# Substitutions in a nanobody against a Rhodobacterales sulfurtransferase

Target sulfurtransferase: MFNLKALFGTGLDAADAIEKHRNGTITVVDVRDLTEVRTSGLARGALHIPLSSLQKKADPKNPEFITDLHANACIALYCASGARSMAGKRILKKLGYQNVHNIGGLDHWRRAGGVVEAI

Starting nanobody (both chains numbered sequentially): QVQLVETGGGLVQAGGSLRLSCATSGFSISNSGGGWYRQAPGKERELVASITRNGRTYYADSVKGRFTISRDNAKNTISLEMNSLKPDDTAVYYCNISITGVGATTNWGQGTQVTVSS

Predicted starting complex, target first:
């Protein structure tokens, strides 16, 4: 099918993120609550950082900073359906991250062939 | 329990070199990012260098070209090679390790003093 994202410049989708994740060129972040992750599992290799913690854990001045989230990283966010990922993208952009993508929900990752691991 | 121990600090003359090592125990670092921070007296703690689990590195502008961060998954260590040291590099150096996966967290060492005399 024709890739409308490439035509309109909307950024990475889940399939793109899976490919870049395999190559080690993207960091995938799950912004859902812990309970959701325990129920569904986690995208293989993703960082699980609930939306409520994202600002502090993405800020290198904060003691809780996660070093895989440095400002020049390419980051793909997912949640259950995309709404929290959209909010997460805005948080990261305000912190100075320039290459951030909302790839929707865990179902988008799964349907695109992404591995989901039980915890 | 997760423990991080910094070694390699000490007193060195300006222009000299030191190698800091952060030994980790209680988990494997193979899927973790890490970093080195420093704090001089009266100053805020600052990120000096970081390395992602995939080996990508970041350096503060003040240390680029002089410091090199590396990881050794077999030894379960993250190291900082410091060359061409300046008195302004004097600080306590802390390593940290970001444990990834569910509930990603950060763990800190106790710090090691680096003193650069002029």
């Amino acid at each position: 099918m024709f890739n409308l994202k490439a035509l309109f410049g909307t950024g990475l989708d889940a399939a793109d993120a899976i490919e870049k994740h395999r190559n080690g060129t993207i960091t995938v972040v799950d912004v859902r609550d812990l309970t959701e992750v325990r129920t569904s599992g986690l995208a293989r290799g993703a960082l699980h950082i609930p939306l409520s913690s994202l600002q502090k854990k993405a800020d290198p001045k904060n003691p809780e900073f996660i070093t895989d989230l440095h400002a020049n990283a390419c980051i793909a966010l997912y949640c259950a359906s995309g709404a929290r990922s959209m909010a997460g993208k805005r948080i990261l952009k305000k912190l100075g991250y320039q290459n951030v993508h909302n790839i929707g929900g865990l179902d988008h990752w799964r349907r695109a062939g992404g591995v989901v691991e039980a915890i | 329990q997760v423990q991080l121990v910094e070694t390699g600090g000490g007193l060195v003359q300006a222009g000299g070199s030191l190698r800091l090592s952060c030994a980790t125990s209680g988990f494997s670092i193979s899927n973790s990012g890490g970093g080195w921070y420093r704090q001089a007296p009266g100053k805020e703690r600052e990120l000096v260098a970081s390395i992602t689990r995939n080996g990508r590195t970041y350096y503060a502008d003040s240390v680029k070209g002089r410091f090199t961060i590396s990881r050794d998954n077999a030894k379960n260590t993250i190291s900082l090679e410091m060359n061409s040291l300046k008195p302004d590099d004097t600080a306590v150096y802390y390593c940290n390790i970001s444990i990834t996966g569910v509930g990603a967290t950060t763990n800190w060492g106790q710090g090691t003093q680096v003193t650069v005399s002029s």

All structures here were modelled, and every binding outcome is a prediction drawn from them rather than a measurement.

## Gly35Asn

Gly35Asn, in CDR1, was predicted to stabilize binding. Glycine had only grazed the target's Thr67, whereas asparagine hydrogen-bonded to it and packed against both it and Phe65. The binder's framework Leu47 also gained contact with target Pro60. A small amide probably suited the polar threonine, and this variant became the current lead.

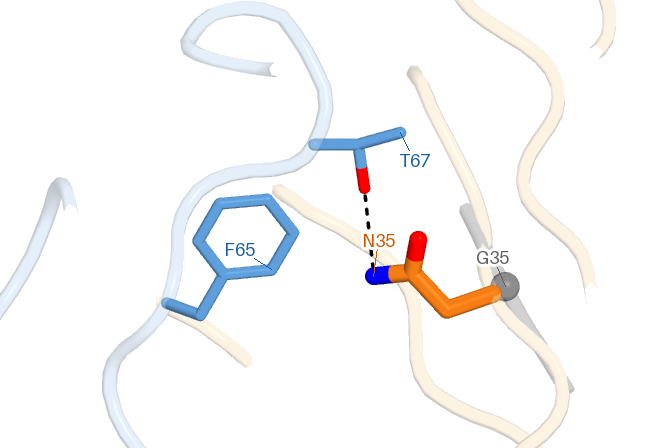
Gly35Asn beside target Phe65 and Thr67, with the old side chain in gray, the new one in orange and target residues in blue. Each close-up shows one of several predicted models, with close polar atoms joined by dashes; the text goes by what most predictions agree on, which may be fewer bonds.

## Thr52Val/Thr106Asp

After Thr52Val/Thr106Asp, predicted binding deteriorated sharply, and no reliable complex emerged. In the current lead, CDR2 Thr52 rested against target Asp68, while CDR3 Thr106 packed on Glu64 and hydrogen-bonded to the backbone of Glu64 and Phe65. Aspartate may have been repelled by Glu64, and valine offered Asp68 no polar partner, but their effects could not be separated.

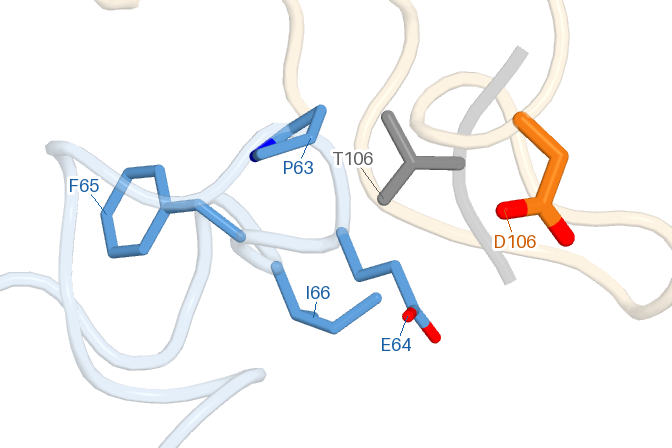
Thr106Asp laid onto the earlier design's pose, with target Pro63, Glu64, Phe65 and Ile66.

## Asn35Asp/Arg53Tyr

The Asn35Asp/Arg53Tyr form was predicted to perform far worse than the current lead and could not be placed with confidence. CDR2 Arg53 had formed a salt bridge with target Asp68 and a hydrogen bond to the Gly45 backbone. Tyrosine lacked its charge, and aspartate lacked the amide that Asn35 had presented to target Thr67. Either loss could have mattered.

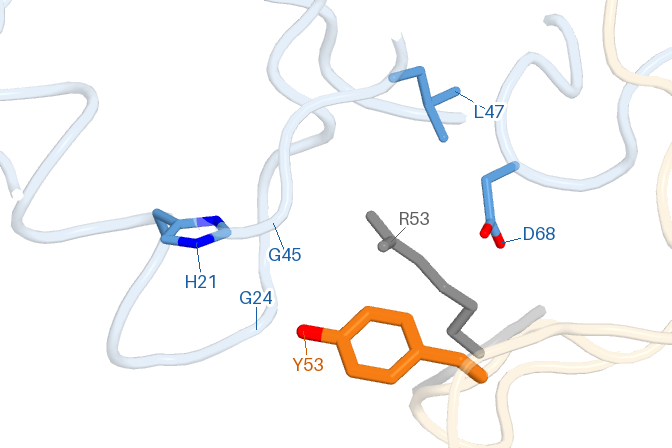
Arg53Tyr laid onto the earlier design's pose, with target His21, Gly24, Gly45, Leu47 and Asp68.

## Tyr58Asp/Ser98Thr

Given Tyr58Asp/Ser98Thr, the binder was expected to bind much worse. CDR2 Tyr58 had packed against target His70 and Asn72, but aspartate made no lasting contact. In CDR3, Ser98 had hydrogen-bonded to the side chain and backbone of target Thr67; threonine still touched Ile66 but bonded to Asp68 instead. The binder's Gly34 also lost its backbone bond to Thr67, so a weaker hold there may have compounded the missing ring.

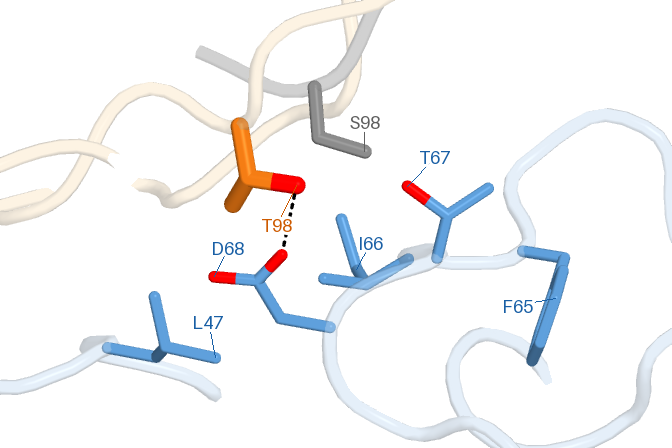
Ser98Thr with target Leu47, Phe65, Ile66, Thr67 and Asp68.

## Tyr58Thr

With Tyr58Thr alone, the modelled binder held the target more loosely. Threonine was apparently too short to replace the ring against target His70 and Asn72. Farther away, the binder's Thr106 traded its bonds to the Glu64 and Phe65 backbone for a bond to the Pro63 backbone. Both replacements of Tyr58 thus lost the same packing, suggesting that its reach was useful.

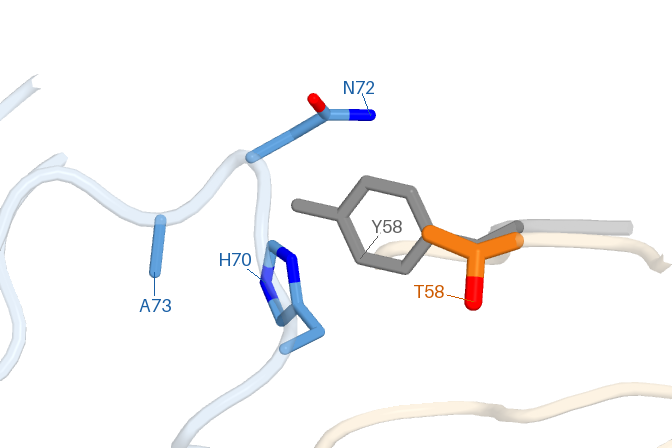
Tyr58Thr with target His70, Asn72 and Ala73.

## Ser98Trp

Ser98Trp was computed to destabilize binding. Tryptophan spread across target Leu47, Ile66, Thr67 and Asp68 and hydrogen-bonded to Asp68, but gave up serine's bonds to Thr67. The binder's Thr100 lost contact with target Leu47, and its Thr106 again switched to Pro63. Broader packing did not seem to compensate for the lost hydrogen bonds.

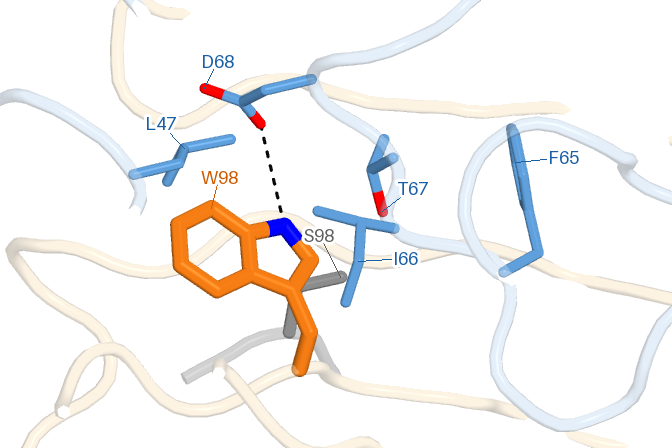
Ser98Trp with target Leu47, Phe65, Ile66, Thr67 and Asp68.

## Arg53Leu/Asn54Arg

Following Arg53Leu/Asn54Arg in CDR2, predicted binding declined. Leu53 kept a backbone hydrogen bond to target Asp68 but lost the salt bridge and the bond to Gly45. Arg54 reached the backbone of target His21 and Arg22, abandoning asparagine's contact with Gly24, and the binder's Thr106 shifted to Pro63 once more. Moving the positive charge one position along apparently did not reproduce its role.

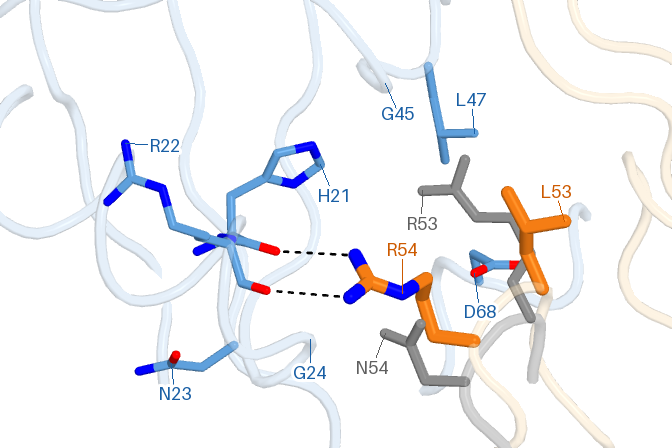
Arg53Leu/Asn54Arg with target residues including His21, Arg22, Gly24, Gly45 and Asp68.

## Arg53Trp

The Arg53Trp form fared far worse than the current lead in the prediction, with no dependable binding mode. This variant isolated position 53. A rigid, neutral indole probably could not stand in for a flexible cation spanning target Asp68 and Gly45, a reading consistent with the tyrosine and leucine variants.

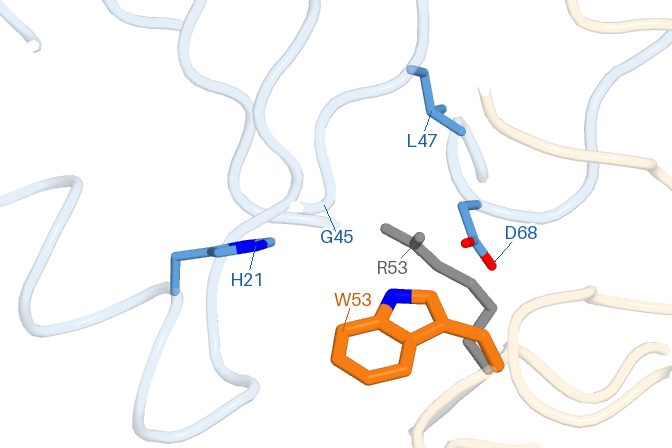
Arg53Trp with target His21, Gly45, Leu47 and Asp68.

## Ser98Asn/Thr100Leu

Given Ser98Asn/Thr100Leu in CDR3, the binder was expected to bind better. Asn98 preserved serine's bonds to target Thr67 and its packing on Ile66, and added a bond to the Phe65 backbone. Leu100 met target Leu47 as threonine had, but with a more hydrophobic side chain. Both were plausible contributors, although the binder's Asn54 lost its bond to Gly24. The pair was carried forward with Asn35 as the current lead.

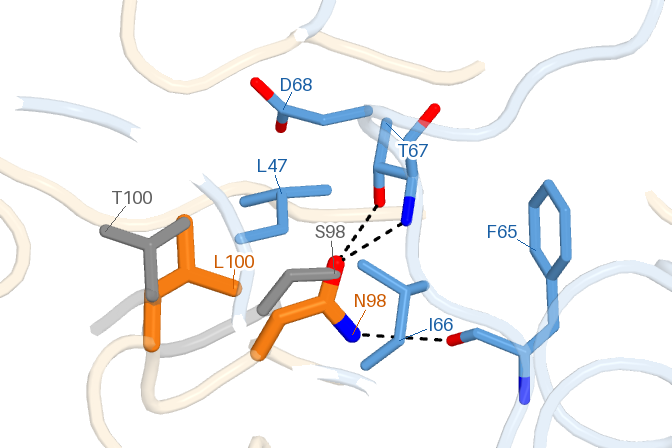
Ser98Asn/Thr100Leu with target Leu47, Phe65, Ile66, Thr67 and Asp68.

## Gly33Ala

With Gly33Ala in CDR1, the modelled binder held the target more tightly. Alanine, like glycine, only brushed target Thr67 and Asp68, so its own contacts did not explain the gain. Elsewhere, the binder's Arg56 gained hydrogen bonds to target Asn72 and the Ala71 backbone, and the binder's Leu47 moved from Pro60 to Thr67. Binder Asn35 lost Phe65 and Tyr37 lost Pro60. The methyl group may have subtly reshaped the loop, and it was retained in the current lead.

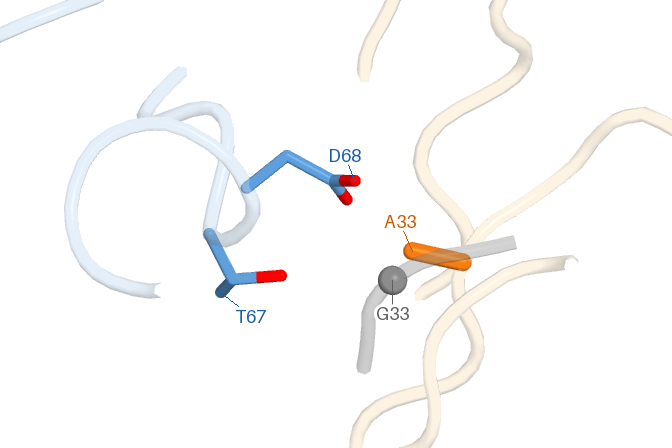
Gly33Ala with target Thr67 and Asp68.

## Arg56His/Thr106His

Arg56His/Thr106His was predicted to be strongly destabilizing for binding, and the binder shifted on the target. CDR2 Arg56 had bonded to target Asn72 and the backbone of Gly24 and Ala71; the shorter histidine found no consistent partner. His106 kept the bond to the Phe65 backbone but lost Glu64. The binder's Asn98 and Trp108 also lost bonds to the backbone of Phe65 and Pro63, respectively. Neither substitution could be blamed individually.

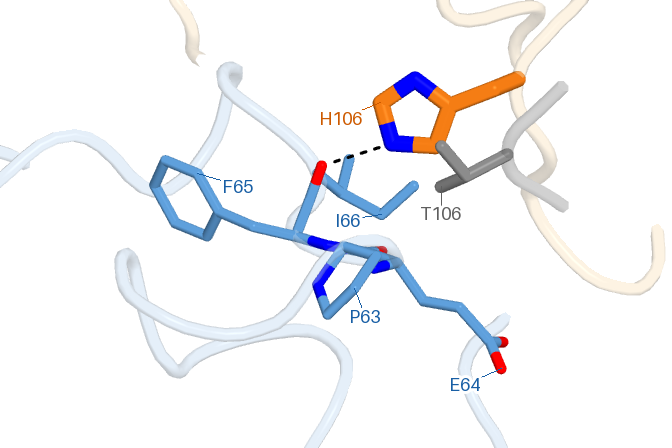
Thr106His with target Pro63, Glu64, Phe65 and Ile66.

## Asn35Asp

After Asn35Asp alone, predicted binding fell steeply, leaving no trustworthy model of the complex. Asparagine had packed against and hydrogen-bonded to target Thr67. Aspartate is almost the same size, so the likely problem was its negative charge or its inability to donate a hydrogen bond. This substitution could by itself have accounted for the earlier Asn35Asp/Arg53Tyr result.

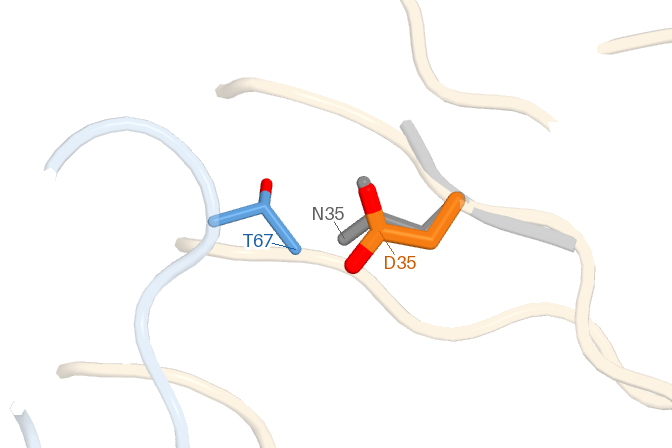
Asn35Asp laid onto the earlier design's pose, with target Thr67.

## Thr105Ser

The Thr105Ser form, altered in CDR3, was computed to perform far worse than the current lead, and its placement was uncertain. Thr105 had only lightly touched target Lys57 and Ile66, so the contacts did not explain such a large effect. Its branched side chain may have supported the shape of the loop.

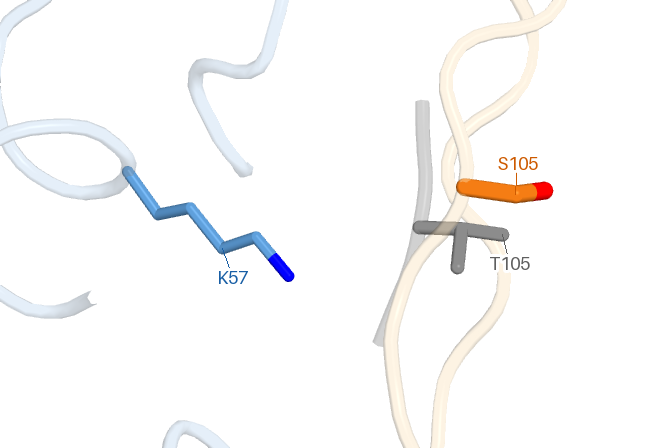
Thr105Ser with target Lys57.

## Thr52Asn

Given Thr52Asn, the binder was expected to bind about as well as before. In the current lead, Thr52 only skimmed target Asp68, and asparagine did likewise. This marginal position seemed to tolerate another small polar residue, but the substitution was not kept.

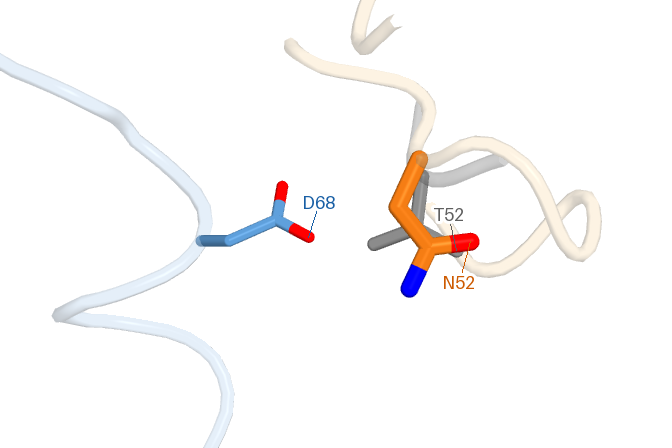
Thr52Asn with target Asp68.

## Arg56Glu/Thr106Arg

With Arg56Glu/Thr106Arg, modelled binding was much looser, and no credible complex was found. Glutamate could not donate hydrogen bonds to the target's Gly24 and Ala71 backbone as arginine had. Arg106 might have been expected to pair with target Glu64, but was perhaps too long to take over threonine's close backbone bonds. Again, the two effects were inseparable.

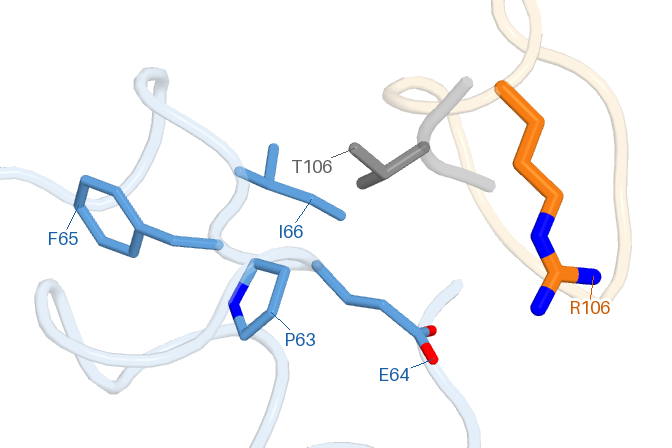
Thr106Arg laid onto the earlier design's pose, with target Pro63, Glu64, Phe65 and Ile66.

## Gly103Ala

Gly103Ala, in CDR3, was predicted to be neutral for binding. Both residues hydrogen-bonded to target His48 through their own backbone, which probably explains why the added methyl mattered little. The current lead kept glycine.

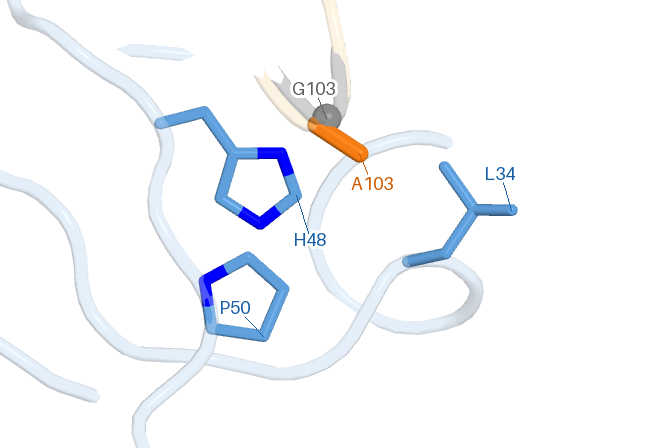
Gly103Ala with target Leu34, His48 and Pro50.

## What the predictions favor

The best design carried Gly33Ala/Gly35Asn/Ser98Asn/Thr100Leu. It had a confidently modelled interface and was predicted to bind far better than the starting nanobody.

Final sequence: QVQLVETGGGLVQAGGSLRLSCATSGFSISNSAGNWYRQAPGKERELVASITRNGRTYYADSVKGRFTISRDNAKNTISLEMNSLKPDDTAVYYCNINILGVGATTNWGQGTQVTVSS

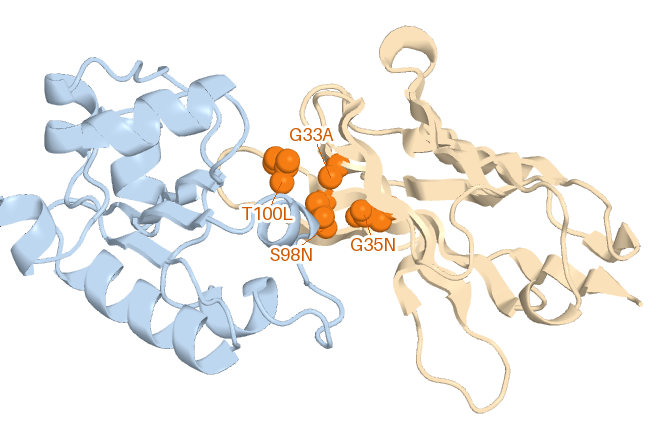
The whole final complex, with the target in pale blue, the binder in pale orange and side chains that differ from the start as orange spheres.

The predictions favor small, neutral hydrogen-bonding side chains around target Thr67, supplied by the binder's Asn35 and Asn98. Along the same target segment, binder Thr106 and Trp108 bonded to the backbone from Pro63 to Phe65. Thr106 was only ever replaced alongside another residue, but each such variant did far worse.

Hydrophobic CDR3 residues covered the nonpolar surface: Leu100 against target Leu47, Val102 against Leu34, Val37 and Ile119, and Ala104 against Ile66. The backbone of binder residues 103 and 104 engaged target His48.

In CDR2, the predictions favor long hydrogen-bond donors: Arg53 toward target Gly45, and Arg56 toward Gly24, Ala71 and Asn72. Arg53's early salt bridge and Tyr58's packing were not among the final contacts, although replacing either residue had been unfavorable. Alanine at 33 and threonine at 105 were also preferred despite little direct contact.

The models argue against a negative charge at binder position 35, aromatic rings at 53, short side chains at 58, and residues at 98 that forfeit the hydrogen bonds to target Thr67.